# Substitutions in a minibinder against an Actinomycetota PBP domain-containing protein

Target, a PBP domain-containing protein from Actinomycetota (possibly a single domain of it): MRVATDALTMVTHPETEFVSCLTQDEVVDIWGPDGADNWSQVRDGFPDQKLAVFAPGSDSGTYDFFNETVLEPNDINQPRQDYNASEDDNVIAQGIIGTPGSWGYFGYAYYQQNTDRLTALAYDAGDGCVEPSAETAQDDSYKLARPLFIYVKKSALADEHVADFVNFYLDNVDAVVGEVGYIAASQEELDQARQKVADAIEAAE

Starting minibinder, 71 residues: MFSKFKKKKYEKFSKKLKKEVDKFQSPPSLLLAAILLKQMKKGKISLEEAKEAFEIFYQTIFEEDEEDLEN

Computed backbone of the complex, before any changes:
């Protein structure tokens, strides 16, 4: 059952108008052990502008997702440590809002709360620039996104206690998904998940 | 509907739950932690019900593809 989508959104200060998209290689260049400290090091033609990084610390699930999706596949096993780390996405957002030339990332829901003060960047994983959105994350065209699933054994749903719990989870997940930076599953997906639970309960009789 | 709720016990569990949300956890368990915290703050579930929900989650819910209710 799909219960949410995790879309990692790269953001910049809104005055950082010279960049609208970063390639995977450029993101790797920012995050290597000798990572870029100036936008001129990221792409030819970018200005002599200090690049400051504000991002999740290594204890964050968002950092792990970034590491597994971008850094490890590109042989970055010791990413830079000289950046403004926080486990609080609001702190990351405020750092970027207050710092021209800054770059960072967090969940798409946090970007949505700050669209008037932050700029989201498109990501090019090799097939062209794709903007982060609920649609591009859900259709898998935005490559810094992953569906979030839960799996339940059909035989376990014969226990009313388990079925009640699974329905409780499904009924409440969309009320909290934005608070942790995720995108809600569509109402259709949640309705399909509830129907699968109901069908499994009926089949177990 | 719910057991008697001890304010001191709720505050300790709430701090512990928030610490787990701030920690490195699987996304589905993070979502459950957020659900339970919200429901406890509303007074809709007790501390014991929240613990039970986690026990059911870790005993019966899989975060990897295992063939029941798969997508």
């Amino acid at each position: 059952m799909r219960v949410a989508t995790d879309a990692l959104t790269m953001v910049t200060h809104p005055e950082t108008e010279f960049v609208s998209c970063l390639t995977q290689d450029e993101v790797v260049d920012i995050w290597g052990p000798d990572g870029a400290d100036n936008w001129s090091q990221v792409r030819d033609g970018f200005p002599d502008q200090k690049l400051a990084v504000f991002a999740p610390g290594s204890d964050s699930g968002t950092y792990d997702f970034f590491n597994e999706t971008v850094l490890e596949p590109n042989d970055i096993n010791q990413p830079r440590q000289d950046y403004n780390a926080s486990e609080d996405d609001n702190v990351i957002a405020q750092g970027i809002i207050g710092t021209p030339g800054s770059w960072g990332y967090f969940g798409y829901a946090y970007y949505q709360q700050n669209t008037d003060r932050l700029t989201a960047l498109a990501y090019d994983a090799g097939d062209g620039c794709v903007e982060p959105s609920a649609e591009t994350a859900q259709d898998d065209s935005y490559k810094l996104a992953r569906p979030l699933f839960i799996y339940v054994k059909k035989s376990a749903l014969a226990d009313e206690h388990v079925a009640d719990f699974v329905n409780f989870y499904l009924d409440n997940v969309d009320a909290v998904v934005g608070e942790v930076g995720y995108i809600a599953a569509s109402q259709e997906e949640l309705d399909q998940a509830r129907q699968k639970v109901a069908d499994a309960i009926e089949a177990a009789e | 509907m719910f057991s008697k709720f001890k304010k001191k016990k709720y505050e300790k569990f709430s701090k512990k739950l928030k610490k787990e949300v701030d920690k490195f956890q699987s996304p589905p368990s993070l979502l459950l932690a957020a659900i339970l915290l919200k429901q406890m703050k509303k007074g809709k579930i007790s501390l014991e019900e929240a613990k039970e929900a986690f026990e059911i989650f870790y005993q019966t819910i899989f975060e990897e593809d295992e063939e029941d209710l798969e997508n």

The site comprised a largely hydrophobic helical face of the target, from His161 to Val180, with Tyr182 and the Leu148–Lys153 segment nearby. The binder covered it with its second and third helices and its C-terminal loop. Residues numbered above 71 are the target's, and lower-numbered ones are the binder's unless stated otherwise.

All structures and effects came from computation, and none was measured in the laboratory. Each variant was compared with the working design, the best one up to that point.

## Glu70Asp

Glu70, near the binder's C-terminus, only grazed target Lys196. With aspartate there, the variant ranked about the same. Asp70 held no steady contact, suggesting that the glutamate had contributed little.

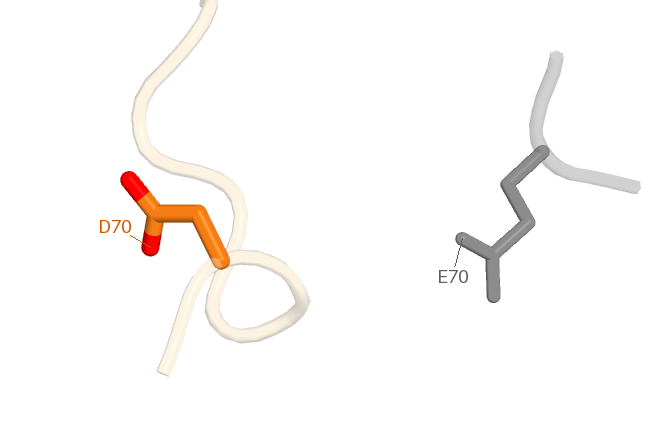
Glu70Asp, with the old binder overlaid on the new pose and no target residue near enough to draw; close-ups show old side chains in gray, new ones in orange and target residues in blue. Here and below, any dashes link polar atoms that lie close in one sampled model; the text goes by what most predictions agree on, which may be fewer bonds.

## Leu32Phe/Lys38Gln/Ile61Val

Leu32 lay against target Phe165 and Tyr169, and Ile61 against Ile150, Val152 and Phe165. Lys38 formed a salt bridge with Glu179 and a hydrogen bond to the Ala175 backbone. The variant was a poorer predicted binder, and the model could not place it reliably. Crowding at 32, lost charge at 38 or reduced packing at 61 could each have been responsible.

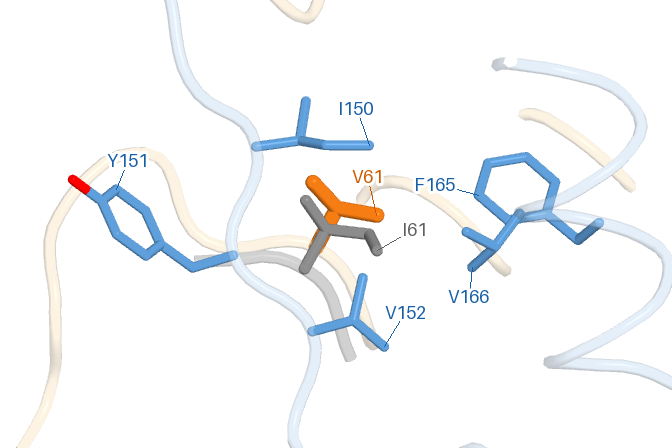
Ile61Val with target Ile150, Tyr151, Val152, Phe165 and Val166.

## Leu30Met/Asp68Gln/Glu70Gly

Leu30 rested on target Val180, while Asp68 brushed Tyr151 and Val152, and Glu70 brushed Lys196. The score did not separate this variant from the working design. Met30 just reached Tyr182, and Gln68 and Gly70 made no lasting contact. All three original side chains appeared peripheral in this pose.

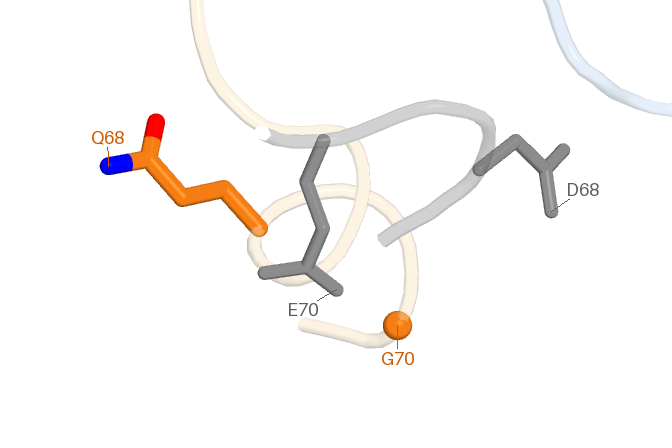
Asp68Gln/Glu70Gly, with the old binder overlaid on the new pose and no target residue close enough to show.

## Pro28Gln/Ile35Arg/Thr60Leu

Pro28 contacted target Ile150 and hydrogen-bonded through its backbone to Tyr169. Ile35 sat among Phe168, Tyr169, Asn172, Val173 and Val176, and Thr60 touched Val162. This combination ranked far worse and had no dependable pose. Putting a charged arginine into a mostly nonpolar groove was a plausible cause, though the substitutions were not separated.

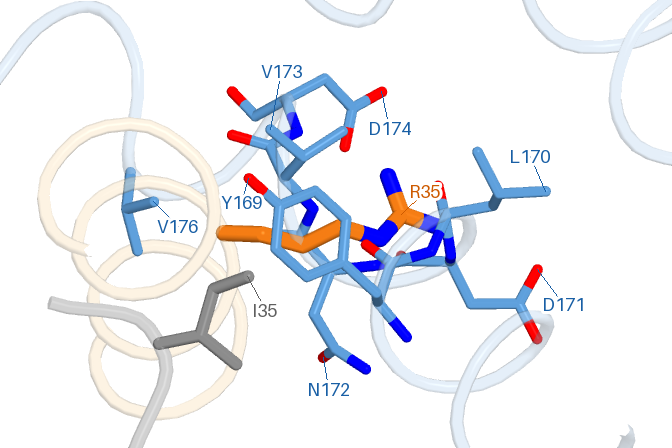
Ile35Arg, overlaid on the earlier design's pose, with target residues including Tyr169, Asn172, Val173 and Val176.

## Pro28Tyr

Here only Pro28, which met target Ile150 and Tyr169 at the start of the second helix, was replaced. The variant was less likely to bind, by the model, and its placement was uncertain. Proline is compact and suits a helix's first turn, so a larger, less constrained residue may have disturbed both packing and backbone.

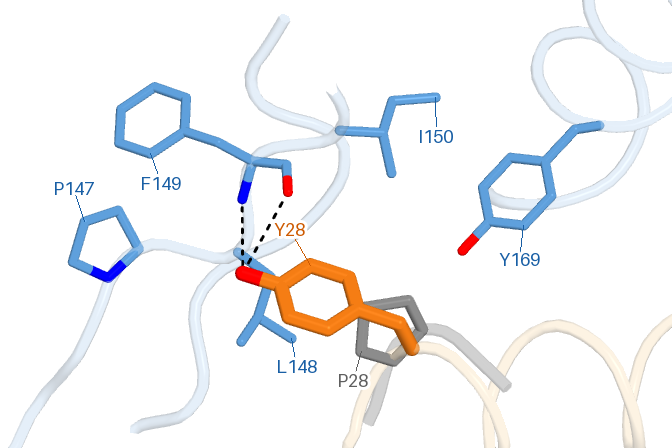
Pro28Tyr with target Pro147, Leu148, Phe149, Ile150 and Tyr169.

## Ala34Leu

Ala34, in the second helix, touched target Val176. Leucine left the ranking essentially unchanged. It met the same valine and gained no other partner, so the position seemed to have room for bulk without rewarding it.

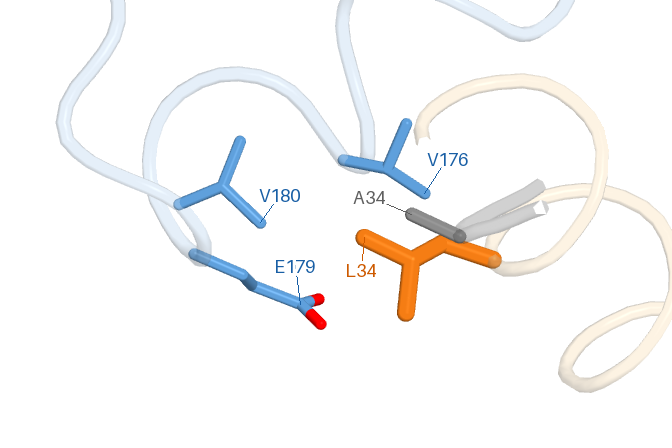
Ala34Leu with target Val176, Glu179 and Val180.

## Ile35Leu

Ile35, nestled between target Phe168, Tyr169, Asn172, Val173 and Val176, was exchanged for its isomer. The variant was far inferior by the score, with no reliable pose. Because size and hydrophobicity were preserved, the groove probably depended on isoleucine's β-branched shape.

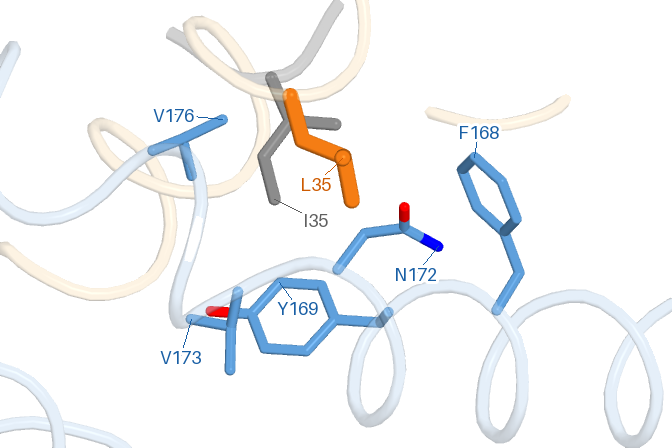
Ile35Leu with target Phe168, Tyr169, Asn172, Val173 and Val176.

## Leu30His/Leu32Phe/Ala34Ile

In the second helix, Leu30 contacted target Val180, Leu32 contacted Phe165 and Tyr169, and Ala34 contacted Val176. Replacing all three was expected to reduce affinity, and no convincing complex emerged. Leu32Phe had now appeared in two poorer variants, hinting that a ring fitted badly against the target's aromatics, but it was never tested alone.

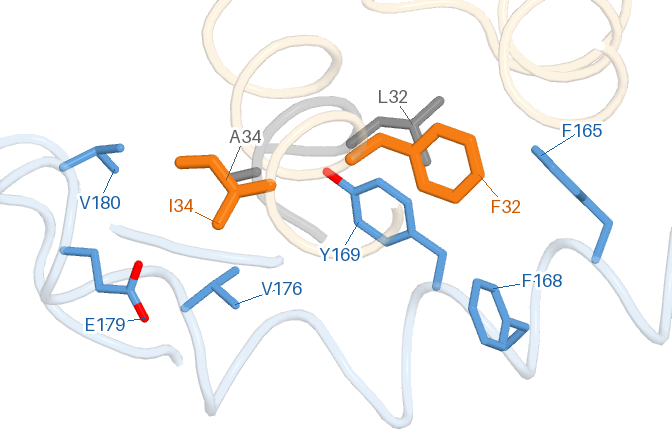
Leu32Phe/Ala34Ile with target Phe165, Phe168, Tyr169, Val176, Glu179 and Val180.

## Glu63Asp

Glu63, in the C-terminal loop, lightly touched target Phe149 and Tyr151. The shorter acid ranked level with the working design. Asp63 kept both faint contacts, while binder Asp65 lost its packing on Tyr151, apparently at little cost.

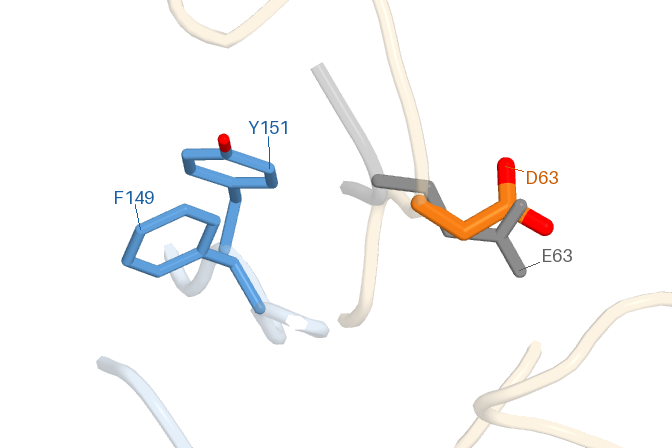
Glu63Asp with target Phe149 and Tyr151.

## Leu69Ile

Leu69 was in contact with target Met1, Val152, Leu157 and Lys196. Isoleucine made no appreciable difference to the score. Yet Ile69 only skimmed Lys153, and binder Ile56 no longer reached His161. The contacts did not explain why these losses went unpenalized.

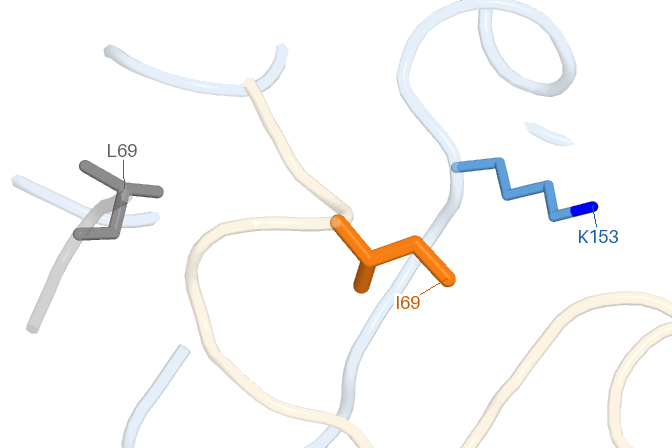
Leu69Ile with target Lys153, the old binder overlaid on the new pose.

## Glu70Leu

Glu70, with its marginal contact to target Lys196, was changed to a hydrophobic residue. The variant ranked better and became the working design.

Leu70 packed against Val152, Lys154, Lys196, Val197 and Ala200 and formed a backbone-to-backbone hydrogen bond with Val152. Elsewhere, binder Asp68 gained a similar bond with Lys154, Leu69 met Lys153, and Phe2 reached Phe168. The leucine probably anchored the tail in a nonpolar patch, which glutamate, aspartate and glycine had not done.

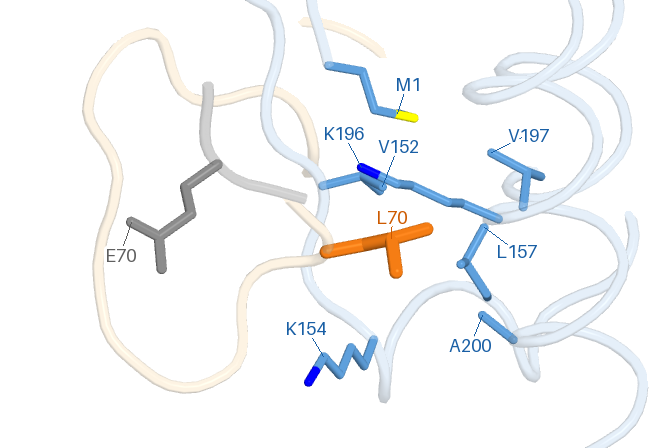
Glu70Leu with target Met1, Val152, Lys154, Leu157, Lys196, Val197 and Ala200, the old binder overlaid on the new pose.

## Leu31Asn/Phe57Leu/Leu69Phe

Leu31 was enclosed by target Val173, Val177, Val180 and Tyr182. Phe57 lay on Phe165, and Leu69 now ran along Tyr151, Val152 and Lys153. The variant was a much poorer predicted binder and could not be positioned with confidence. A polar asparagine among valines was a likely liability, although the other substitutions may have contributed.

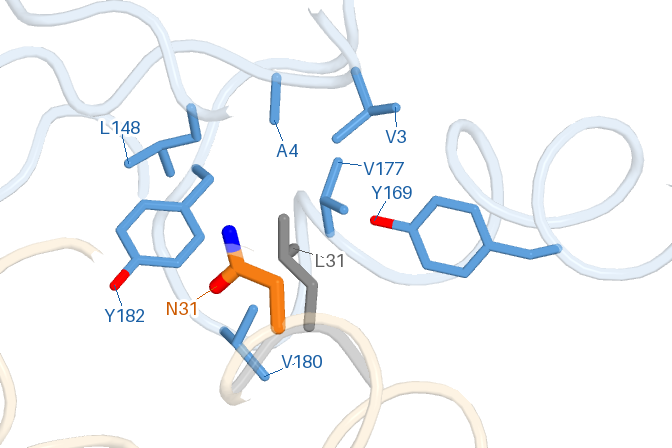
Leu31Asn with target residues including Leu148, Tyr169, Val177, Val180 and Tyr182.

## Thr60Asn

Thr60, at the end of the third helix, touched target Val162. Asparagine was superior by the score and was carried forward alongside Leu70. Asn60 met the same valine, and binder Phe2 lost its contact with Phe168, so the contacts did not account for the gain. Asparagine often suits helix ends, which may have helped.

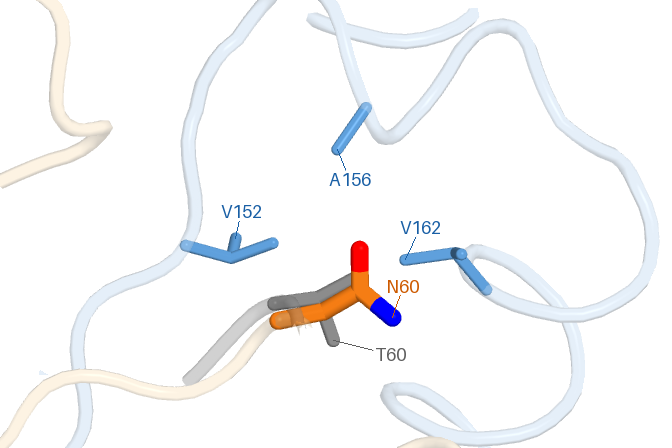
Thr60Asn with target Val152, Ala156 and Val162.

## Leu31Arg/Leu69Asn/Asn71Tyr

Leu31 occupied the target's pocket of valines and Tyr182, and Leu69 lay along Tyr151–Lys153. Asn71 contacted Tyr151 and hydrogen-bonded through its backbone to Lys196. By the model, this variant was far less likely to bind, and its pose was unresolved. Burying a charge at 31 would be costly, but the two tail substitutions could not be excluded as causes.

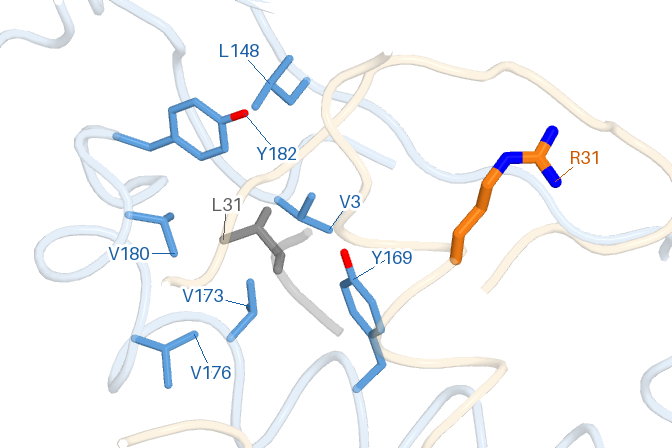
Leu31Arg, overlaid on the earlier design's pose, with target residues including Val173, Val176, Val180 and Tyr182.

## Gln25Gly/Glu63Asp/Leu69Tyr

Gln25 packed against target Asp59 and hydrogen-bonded to its backbone. Glu63 grazed Phe149 and Tyr151, and Leu69 contacted Tyr151, Val152 and Lys153. Together, the substitutions were expected to enhance affinity, and all three entered the working design.

Gly25 had no stable contact, while Asp63 and Tyr69 kept their predecessors' partners. Binder Asp22 gained a hydrogen bond to the backbone of target Gly61, Lys23 reached target Asp59, and Leu70 reached target Met1. Phe62 lost its packing on Tyr151, and Asn71 its bond to Lys196. Glycine may have let the first helix settle against the target, but no substitution could be credited individually; Glu63Asp alone had been neutral earlier.

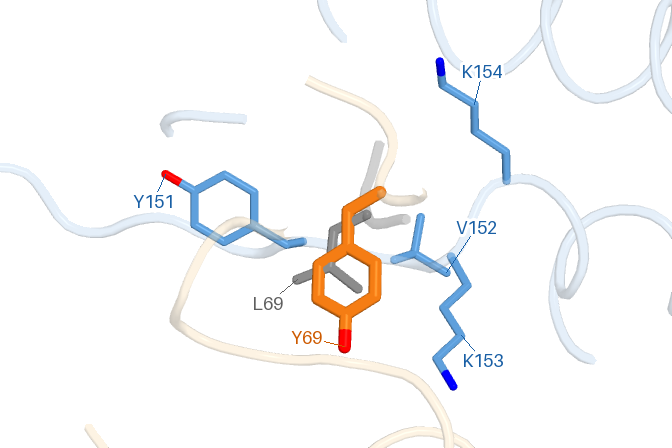
Leu69Tyr with target Tyr151, Val152, Lys153 and Lys154.

## Leu31Ala

Leu31, still surrounded by target Val173, Val177, Val180 and Tyr182, was shortened to alanine. The variant ranked far worse. Ala31 made only glancing contact with Tyr169, Val173, Val176 and Val177. The contacts of binder Asp22 and Lys23 with target Gly61 and Asp59 disappeared, though Asn71 regained its bond to Lys196. The pocket appeared to need a sizeable nonpolar side chain, consistent with the asparagine and arginine variants.

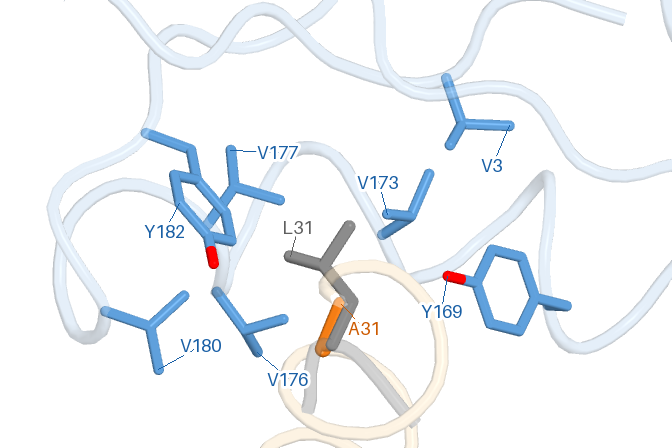
Leu31Ala with target Val3, Tyr169, Val173, Val176, Val177, Val180 and Tyr182.

## The final design

The best design carried Gln25Gly/Thr60Asn/Glu63Asp/Leu69Tyr/Glu70Leu. It ranked far better than the starting binder, and its interface was predicted with confidence.

Final sequence: MFSKFKKKKYEKFSKKLKKEVDKFGSPPSLLLAAILLKQMKKGKISLEEAKEAFEIFYQNIFDEDEEDYLN

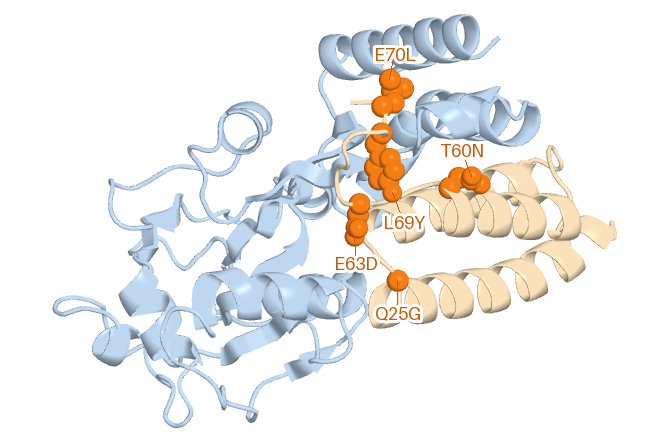
The whole final complex, with the target in pale blue, the binder in pale orange and side chains that differ from the start as orange spheres.

## What the target wants from a binder

The predictions favored a closely fitted hydrophobic core on the binder's second helix: leucine at 31 among the target's valines and Tyr182, isoleucine at 35 in the groove between Phe168 and Val176, and proline at 28 beside Ile150. Binder Leu32, Ile56, Phe57 and Ile61 surrounded target Phe165, and Lys38 paired with Glu179, though none of these was tested alone.

The gains came outside that core. The model preferred leucine at 70, against target Val152, Val197 and Ala200, with the tail's backbone hydrogen-bonded to Tyr151, Val152 and Lys154. It also favored asparagine at 60 and, as a set, Gly25, Asp63 and Tyr69. Positions 30, 34, 63 and 68 tolerated some change.

The predictions argued against shrinking Leu31, replacing Pro28 with a bulky ring, or exchanging Ile35 even for leucine. With less certainty, they also disfavored polar or charged residues at 31 and 35 and phenylalanine at 32.